# Reading a Nanobody's Interface, One Change at a Time

The target is a phage-related protein from bacteria, and the chain studied may be only one domain of it. The binder is a nanobody, a single antibody domain that reaches its target mostly through three loops, CDR1, CDR2 and CDR3. Both chains are numbered sequentially, with no antibody numbering scheme.

Target sequence: MGKYIVLYYRDYKGKSEVLNFILKANEPCQAKIFNQIDHLKEYGLSGHNPSLRKLSGTPLWEARILGKDNIRLFCATIDSKVVIFHVFFKKRQKTPSQEISIALIRYKDLVDR

Starting binder sequence: QVQLQESGGGLVQAGGSLRLSCAASGNTLSNMITGWYRQAPGKEREFVAGINEGYTTYADSVKGRFTISRDNAKNTVYLQMNSLKPEDTAVYYCAAADLLELRFYWGQGTQVTVSS

In silico complex, binder last:
């Protein structure tokens, strides 16, 4: 049993694009995502984890999932729980600012409730 | 821990329908994300449909043709497959994910063959 609760962002209808991404990912990707989530459940968001970094100027942390397909999670701690707001494949041509904007919109939506 | 058993596979003509069932034992499916995956020869296993707390999700290739549902009283998840195409030929696997334990449980698979 881990020490931290990890939640998946859900919109006002209860839909989670984060869970949809995980379900649609292939089996190796699913296993790596679950491995990282398990680490978040055990240790939370901490600068001691080399796969995590704080995104300056935001409440968000980035978790890196390396492999054949590089995956990123954007997370934050809200009310002592870790919430995953966004998950995506890191591609060289795709701007990170668009992915950060998605996570910030979802963060704002959750905290304004 | 949950054990999953699929049924309902078989041979069907293109345009036809099949209903797959996945009966669970050892734990209740109502607390899990459940779904269907498929694997055609020489291809990777791919997501087909999932259901989580009443919320359903489909792969684009089956949207509008396949319907996932769950009967909590029977601890069973179903996949209604309509307007079947030869491209739907695959072994179909029932899966359940326990988000607390971060584990996938898989059934043995059931063959669906769609002849043209």
């Amino acid at each position: 049993m881990g020490k931290y609760i990890v939640l998946y962002y859900r919109d006002y209808k209860g839909k989670s694009e984060v869970l949809n991404f995980i379900l649609k990912a292939n089996e190796p990707c699913q296993a790596k995502i679950f491995n990282q989530i398990d680490h978040l459940k055990e240790y939370g968001l901490s600068g001691h984890n080399p796969s995590l970094r704080k995104l300056s100027g935001t409440p968000l942390w980035e978790a890196r999932i390396l492999g054949k397909d590089n995956i990123r999670l954007f997370c934050a701690t809200i009310d002592s729980k870790v919430v995953i707001f966004h998950v995506f494949f890191k591609k060289r041509q795709k701007t990170p600012s668009q992915e950060i904007s998605i996570a910030l919109i979802r963060y704002k939506d959750l905290v304004d409730r | 821990q949950v054990q999953l058993q699929e049924s309902g596979g078989g041979l069907v003509q293109a345009g036809g329908s099949l209903r797959l069932s996945c009966a669970a034992s050892g734990n209740t499916l109502s607390n899990m994300i459940t779904g269907w995956y498929r694997q055609a020869p020489g291809k990777e296993r791919e997501f087909v449909a999932g259901i989580n707390e009443g919320y359903t999700t489909y792969a684009d290739s089956v949207k509008g043709r396949f319907t996932i549902s769950r009967d909590n009283a029977k601890n069973t998840v179903y996949l209604q497959m309509n307007s079947l195409k030869p491209e739907d030929t695959a072994v179909y696997y029932c899966a359940a994910a326990d988000l607390l334990e971060l584990r996938f449980y898989w059934g043995q698979g059931t063959q669906v063959t769609v002849s043209s």

Where does the binder sit? Mostly along target helices, where Leu19, Leu23, Phe34 and Ile37 offer greasy surface and Asn20, Lys24, Glu27, Gln30 and Lys41 offer polar or charged groups. Tyr8 comes from a strand; Arg10, Gly14, Lys15 and Ser16 come from loops.

In the starting design, binder Ile33 in CDR1 packs on Leu19 and Leu23. CDR2 works around Arg10, Gly14, Lys15 and Asn20, while CDR3 covers Phe34 and its neighbours. Framework residues Tyr37, Arg45 and Phe47 add contacts to Leu23, Lys24, Glu27 and Gln30.

The structures and the outcomes alike are computed, not measured, so read every effect on binding as a model's prediction.

Each step alters the current lead, which begins as the starting design.

## 1. T57D

Binder Thr57, in CDR2, hydrogen-bonds to target Asn20 and packs against it. The change puts a negatively charged Asp there. Would the T57D variant bind the target better or worse than the current lead?

Result: Far worse, by prediction. The starting design stays the lead. The model finds no placement for Asp57 that it trusts. A likely reason is that Asp lacks Thr's compact pairing of a methyl with a hydroxyl, which seems to suit Asn20.

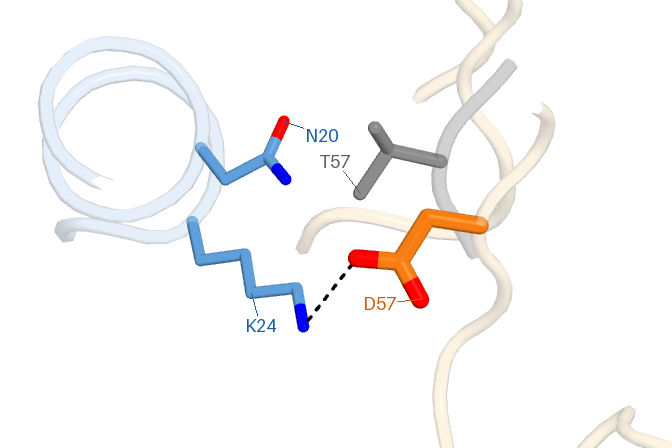
Close-up of T57D near target Asn20 and Lys24, with the old side chain in gray, the new one in orange and the target's residues in blue. Dashes in these pictures mark polar contacts in a single prediction; a bond that most other predictions lack is treated as absent in the text.

## 2. F104L

Binder Phe104, late in CDR3, packs on target Gln30 and Phe34. Leu is also greasy, but smaller and not aromatic. Is F104L an upgrade?

Result: No, a large downgrade in the predicted ranking. The lead is unchanged. Leu104 has no reliable modelled position, so its contacts can't be read. Perhaps the smaller side chain covers Phe34 less well than an aromatic ring does.

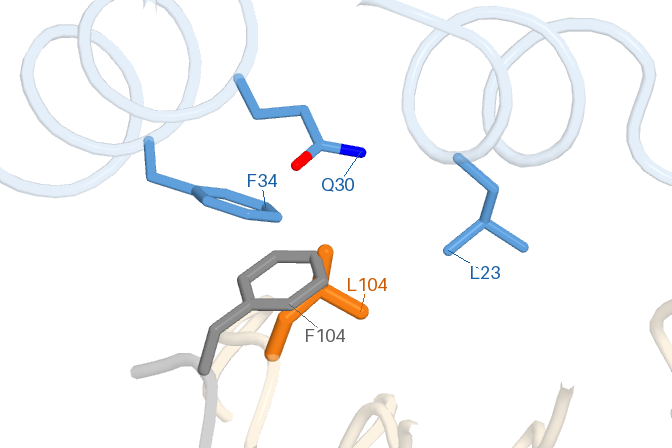
Close-up of F104L near target Leu23, Gln30 and Phe34.

## 3. E53D/Y55G

Two CDR2 residues change together. Binder Glu53 forms a salt bridge with target Arg10, and binder Tyr55 packs on Gly14 and Lys15. Asp keeps the acid on a shorter side chain; Gly removes the side chain altogether. How would you characterise the binding outcome?

Result: Impaired binding is predicted, and the lead stays put. Neither new residue is placed with confidence. The shorter acid may reach Arg10 less easily, and Gly has no side chain to pack with, but the pair can't be separated here.

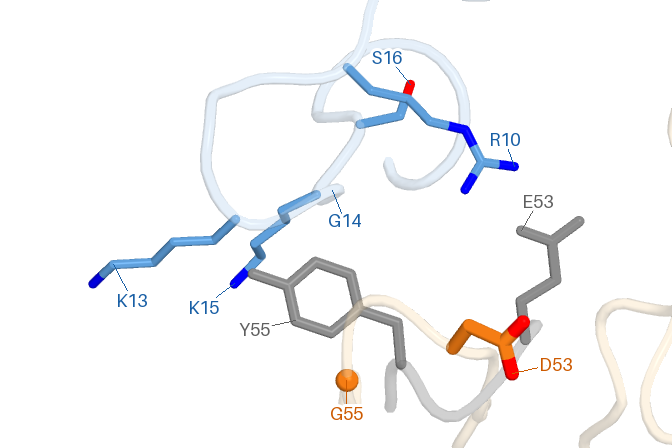
Close-up of E53D and Y55G near target Arg10, Lys13, Gly14, Lys15 and Ser16.

## 4. T57H/L99V

Thr57 still touches target Asn20. Binder Leu99, in CDR3, packs on Tyr8, Leu19 and Phe34, and its backbone hydrogen-bonds to Lys41. The changes bring a larger His to position 57 and a smaller Val to position 99. Does the pair bind better or worse than the current lead?

Result: Much worse, the model predicts, so neither change is kept. Both new residues lack a dependable pose. One side chain grows and the other shrinks, so either could disturb the fit, and nothing here says which matters more.

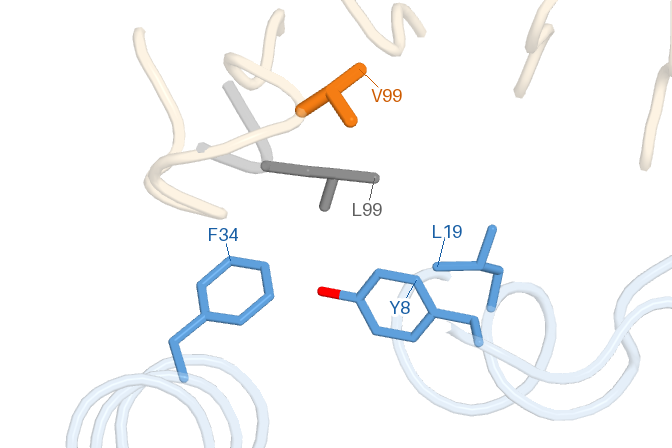
Close-up of L99V, laid onto the earlier design's pose, near target Tyr8, Leu19 and Phe34.

## 5. L100P/F104L

F104L returns, now with a partner. Binder Leu100 meets the target through its backbone, which hydrogen-bonds to Lys41; Phe104 packs on Gln30 and Phe34. Is the pair an upgrade?

Result: No, more of a sidegrade; predicted binding is about the same, and the lead is retained. Pro100 has no steady target contact, and Leu104 only grazes Leu23. Elsewhere, binder Glu101 gains a salt bridge with Lys41, and Leu102 picks up Tyr8 and Leu19 while giving up Ile37 and Asp38. Phe47 loses Leu23. The new salt bridge may offset some losses, though the contacts don't settle why this pair holds level when F104L alone did not.

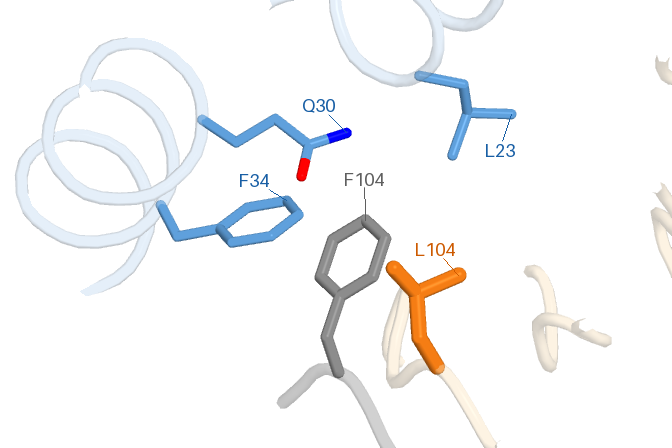
Close-up of F104L near target Leu23, Gln30 and Phe34.

## 6. I33M

Binder Ile33, in CDR1, packs on target Leu19 and Leu23. Met is greasy too, but longer and unbranched. Characterise the binding outcome of I33M.

Result: Impaired binding, by prediction, and Ile33 remains in the lead. Met33 has no trustworthy pose. Since both residues are greasy, shape is the likelier issue: the compact, branched Ile may simply fit better between the two leucines.

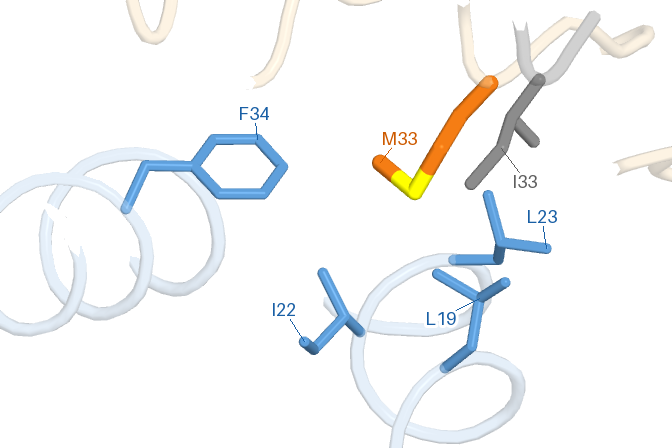
Close-up of I33M near target Leu19, Ile22, Leu23 and Phe34.

## 7. L102D

Binder Leu102, in CDR3, packs on Phe34, Ile37, Asp38 and Lys41 of the target. Asp would bring a negative charge to this spot, with Lys41 nearby but greasy residues too. Better or worse than the current lead?

Result: Far worse in the computed ranking, so Leu102 stays. The model can't place Asp102 confidently. The probable cost is setting a charge against Phe34 and Ile37, which offer it no partner.

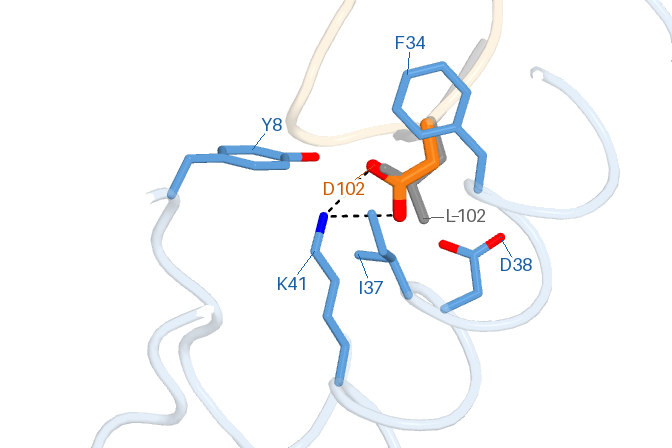
Close-up of L102D near target Tyr8, Phe34, Ile37, Asp38 and Lys41.

## 8. T57N

Back to Thr57, with its hydrogen bond to and packing on target Asn20. Asn is polar but uncharged, so it can still hydrogen-bond. Is T57N an upgrade?

Result: No, a steep downgrade is predicted, and Thr57 is kept. Asn57 has no confident placement. Removing the charge doesn't rescue the position, which fits the idea that Thr's small methyl and hydroxyl matter together.

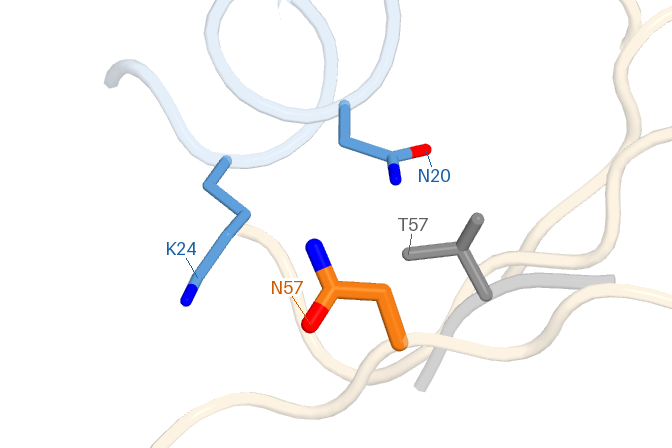
Close-up of T57N near target Asn20 and Lys24.

## 9. Y55N/L99E

Tyr55 packs on target Gly14 and Lys15. Leu99 packs on Tyr8, Leu19 and Phe34, with a backbone hydrogen bond to Lys41. The changes make both positions more polar, with a negative charge at 99. What is the binding outcome?

Result: Improved binding is predicted, and both changes carry forward into a new lead. The Asn55 side chain hydrogen-bonds to the backbone of Gly14 and packs on Lys15. Glu99 forms a salt bridge with Arg10, and binder Asn52 gains a hydrogen bond to Arg10. Leu102 now packs on Tyr8 but gives up Asp38 and Lys41, and Phe104 gives up Gln30. An acid facing Arg10 is a plausible source of gain, but the two changes arrive together, so neither earns the credit alone.

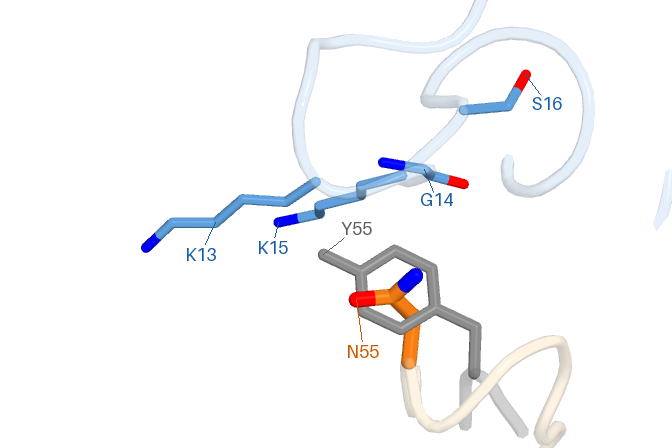
Close-up of Y55N near target Lys13, Gly14, Lys15 and Ser16.

## 10. T57Q/L102Y

In the new lead, Thr57 packs on target Asn20, and Leu102 packs on Tyr8 and Phe34. Gln is longer than Thr, and Tyr is bulkier than Leu, with a hydroxyl. Would this variant bind better or worse than the current lead?

Result: Far worse, as modelled, and neither change is adopted. Neither residue gets a reliable pose. Both replacements are larger, so crowding is a reasonable guess, though the pair hides which one does the harm.

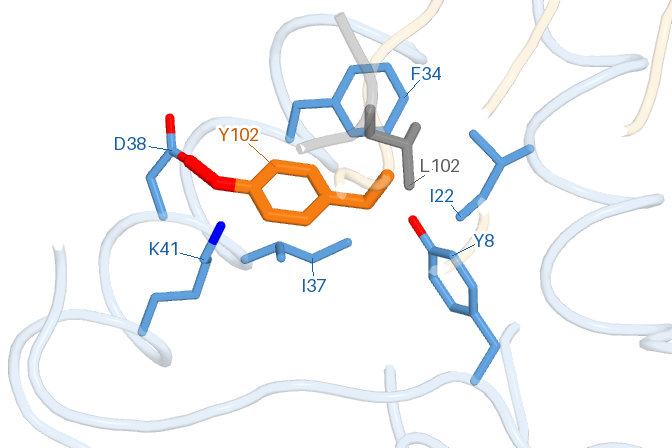
Close-up of L102Y near target Tyr8, Ile22, Phe34, Ile37, Asp38 and Lys41.

## 11. A97M

Binder Ala97, at the start of CDR3, makes no steady contact with the target. Met extends a greasy side chain from the same place. Is A97M an upgrade?

Result: Yes, a predicted upgrade, and Met97 joins the lead. Its own contacts are light touches on Leu19, Leu23 and Phe34, while Glu99 now also packs on Tyr8. A longer greasy side chain suits greasy neighbours, though such slight contacts explain the gain only in part.

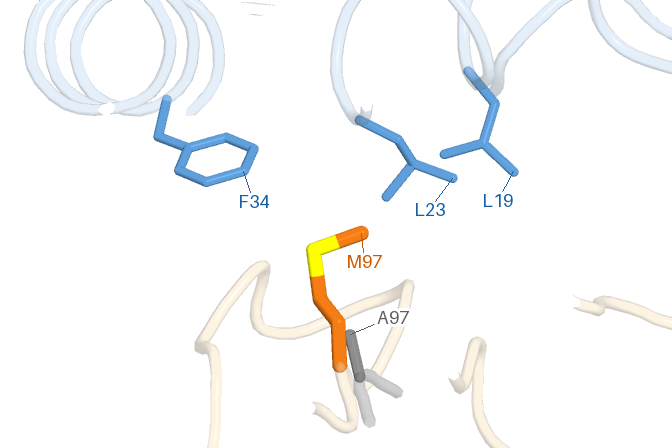
Close-up of A97M near target Leu19, Leu23 and Phe34.

## 12. T57D/L100S

Thr57 packs on target Asn20, and the backbone of Leu100 hydrogen-bonds to Lys41. Asp brings a charge to 57; Ser brings a small polar side chain to 100. Characterise the outcome.

Result: Strongly impaired binding, according to the model, so the lead stands. Asp57 does form a salt bridge, with Lys24, while Ser100 has no steady contact. Glu44 gains a hydrogen bond to Asn26, Met97 packs on Leu19, and the backbone of Glu101 bonds to Lys41. Against that, Tyr37 loses Gln30, Asn52 loses Arg10, and Asn55 loses its packing on Lys15. The new salt bridge apparently doesn't repay those losses, whichever change causes them.

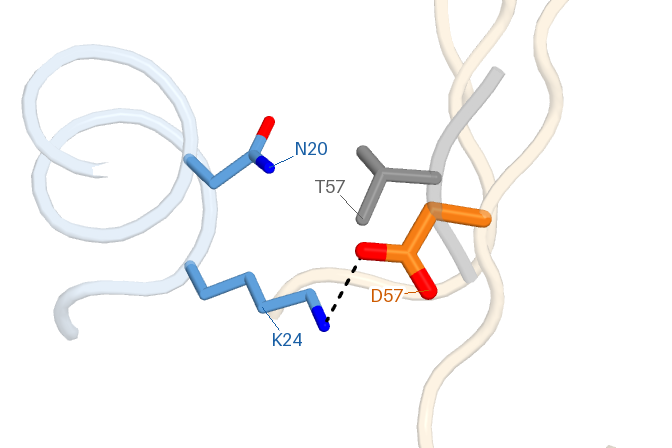
Close-up of T57D near target Asn20 and Lys24.

## 13. N52Y

Binder Asn52, in CDR2, hydrogen-bonds to target Arg10. Tyr offers an aromatic ring and a hydroxyl. Does N52Y bind better or worse than the current lead?

Result: Better, the model predicts, and Tyr52 is carried forward. It packs on Arg10 and Leu19, and its side chain hydrogen-bonds to Asn20 and to the backbone of Ser16. Thr57 also gains a hydrogen bond to Lys24. The likely advantage is that one side chain supplies both packing surface and a polar group.

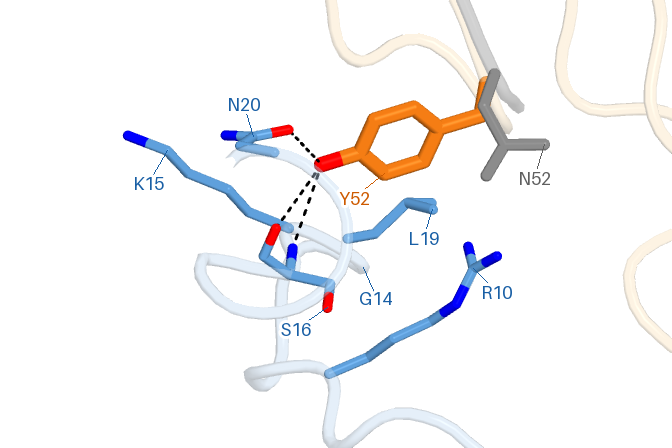
Close-up of N52Y near target Arg10, Gly14, Lys15, Ser16, Leu19 and Asn20.

## 14. T57D/F104L

Thr57 now packs on target Asn20 and hydrogen-bonds to Lys24, while Phe104 packs on Leu23 and Phe34. Both replacements have appeared before, but not together. Is the pair an upgrade?

Result: No, a downgrade by prediction, and the lead is untouched. Asp57 forms a salt bridge with Lys24, and Leu104 packs on Gln30 and Phe34. Glu44 reaches Pro28, the backbone of Arg45 bonds to Glu27, and Tyr52 bonds to Arg10. But Ile33 and Phe47 both lose Leu23, as does position 104, and Tyr37 loses Gln30. Weaker greasy cover over Leu23 may be the cost.

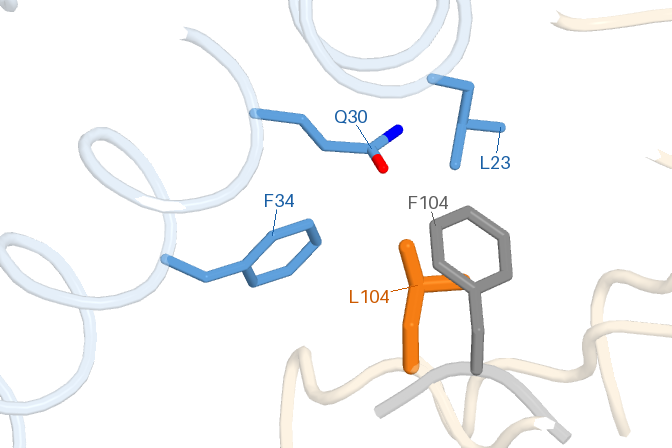
Close-up of F104L near target Leu23, Gln30 and Phe34.

## 15. Y52W

Tyr52 packs on target Arg10 and Leu19, with side-chain hydrogen bonds to Asn20 and the backbone of Ser16. Trp is a larger aromatic without the hydroxyl. What binding outcome follows?

Result: Impaired binding is expected from the model, so Tyr52 stays. Trp52 packs on Leu19 and Leu23 but makes neither of those hydrogen bonds. Ile33 and Glu99 gain contacts to Tyr8, and Leu102 gains Val6; Asn55 loses its bond to the backbone of Lys13, and Leu100 its backbone bond to Lys41. The missing hydroxyl is a likely part of the story.

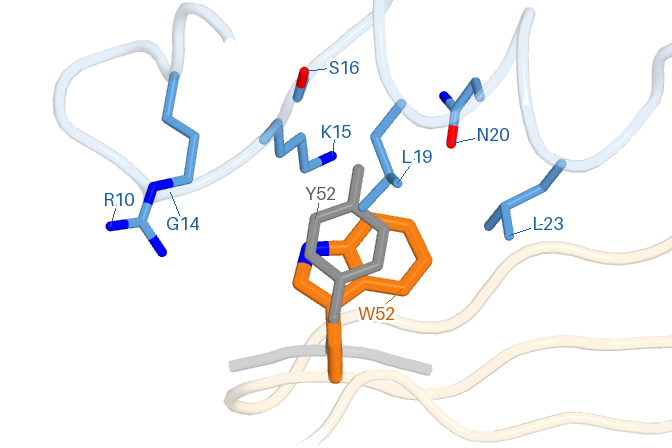
Close-up of Y52W near target Arg10, Gly14, Lys15, Ser16, Leu19, Asn20 and Leu23.

## 16. T57S

Thr57 packs on target Asn20 and hydrogen-bonds to Lys24. Ser keeps the hydroxyl and drops only the methyl. Better or worse than the current lead?

Result: Worse, by prediction, so Thr57 holds its place. Ser57 makes only faint contact with Asn20 and Lys24. The hydroxyl alone seems insufficient; the methyl probably helps with packing.

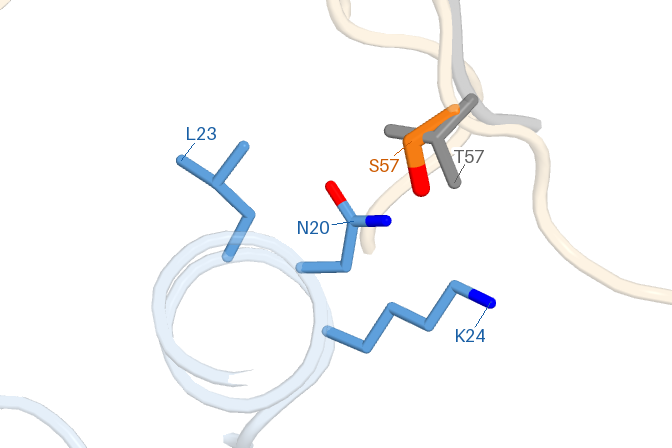
Close-up of T57S near target Asn20, Leu23 and Lys24.

## 17. L100S/E101N

The backbone of Leu100 hydrogen-bonds to target Lys41, and Glu101 lightly touches Met1 and Lys41. Ser and Asn are both polar and uncharged. Is this pair an upgrade?

Result: No, a sidegrade; predicted binding is about the same, and the lead is not replaced. The backbone of Ser100 still bonds to Lys41, and Asn101 still brushes it. Because the main contact here is made by backbone, swapping side chains may cost little.

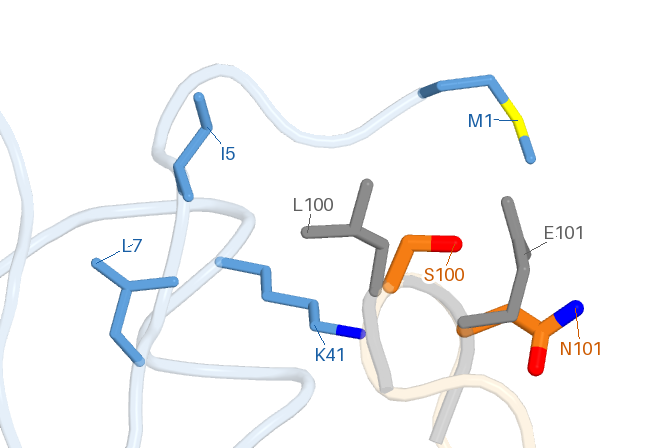
Close-up of L100S and E101N near target Met1, Ile5, Leu7 and Lys41.

## The best design

The overall best is the lead formed at step 13. It carries N52Y, Y55N, A97M and L99E, and is predicted to bind far better than the starting design.

Final binder sequence: QVQLQESGGGLVQAGGSLRLSCAASGNTLSNMITGWYRQAPGKEREFVAGIYEGNTTYADSVKGRFTISRDNAKNTVYLQMNSLKPEDTAVYYCAAMDELELRFYWGQGTQVTVSS

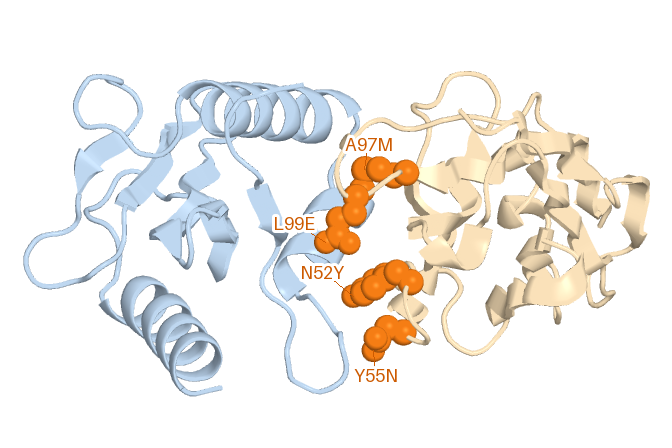
The whole final complex, with the target in pale blue, the binder in pale orange, and the side chains that differ from the start as orange spheres.

## What this target wants from a binder

Over the greasy helix surface, the predictions favor well-shaped greasy side chains: Ile at 33, Leu at 102 and Met at 97. Avoid Asp at 102; Tyr there is doubtful, having been tried only alongside T57Q. Phe is the safer choice at 104, since Leu alone falls far behind, although it holds level beside L100P.

Near Arg10, acids look useful. Glu53 and Glu99 both form salt bridges with it, but Glu99 arrived with Asn55, so their shares of the gain are unknown. Shortening Glu53 was tested only together with Y55G.

At 52, favor Tyr, which outranks both Asn and Trp. At 57, keep Thr: Asp, Asn and Ser each rank lower on their own, and His and Gln do so in pairs. A salt bridge to Lys24 doesn't make Asp a good substitute.

Position 100 seems more tolerant, since its contact comes from backbone, but its changes were always paired. Tyr37, Arg45 and Phe47 make steady framework contacts and were never varied, so keeping them is the cautious choice.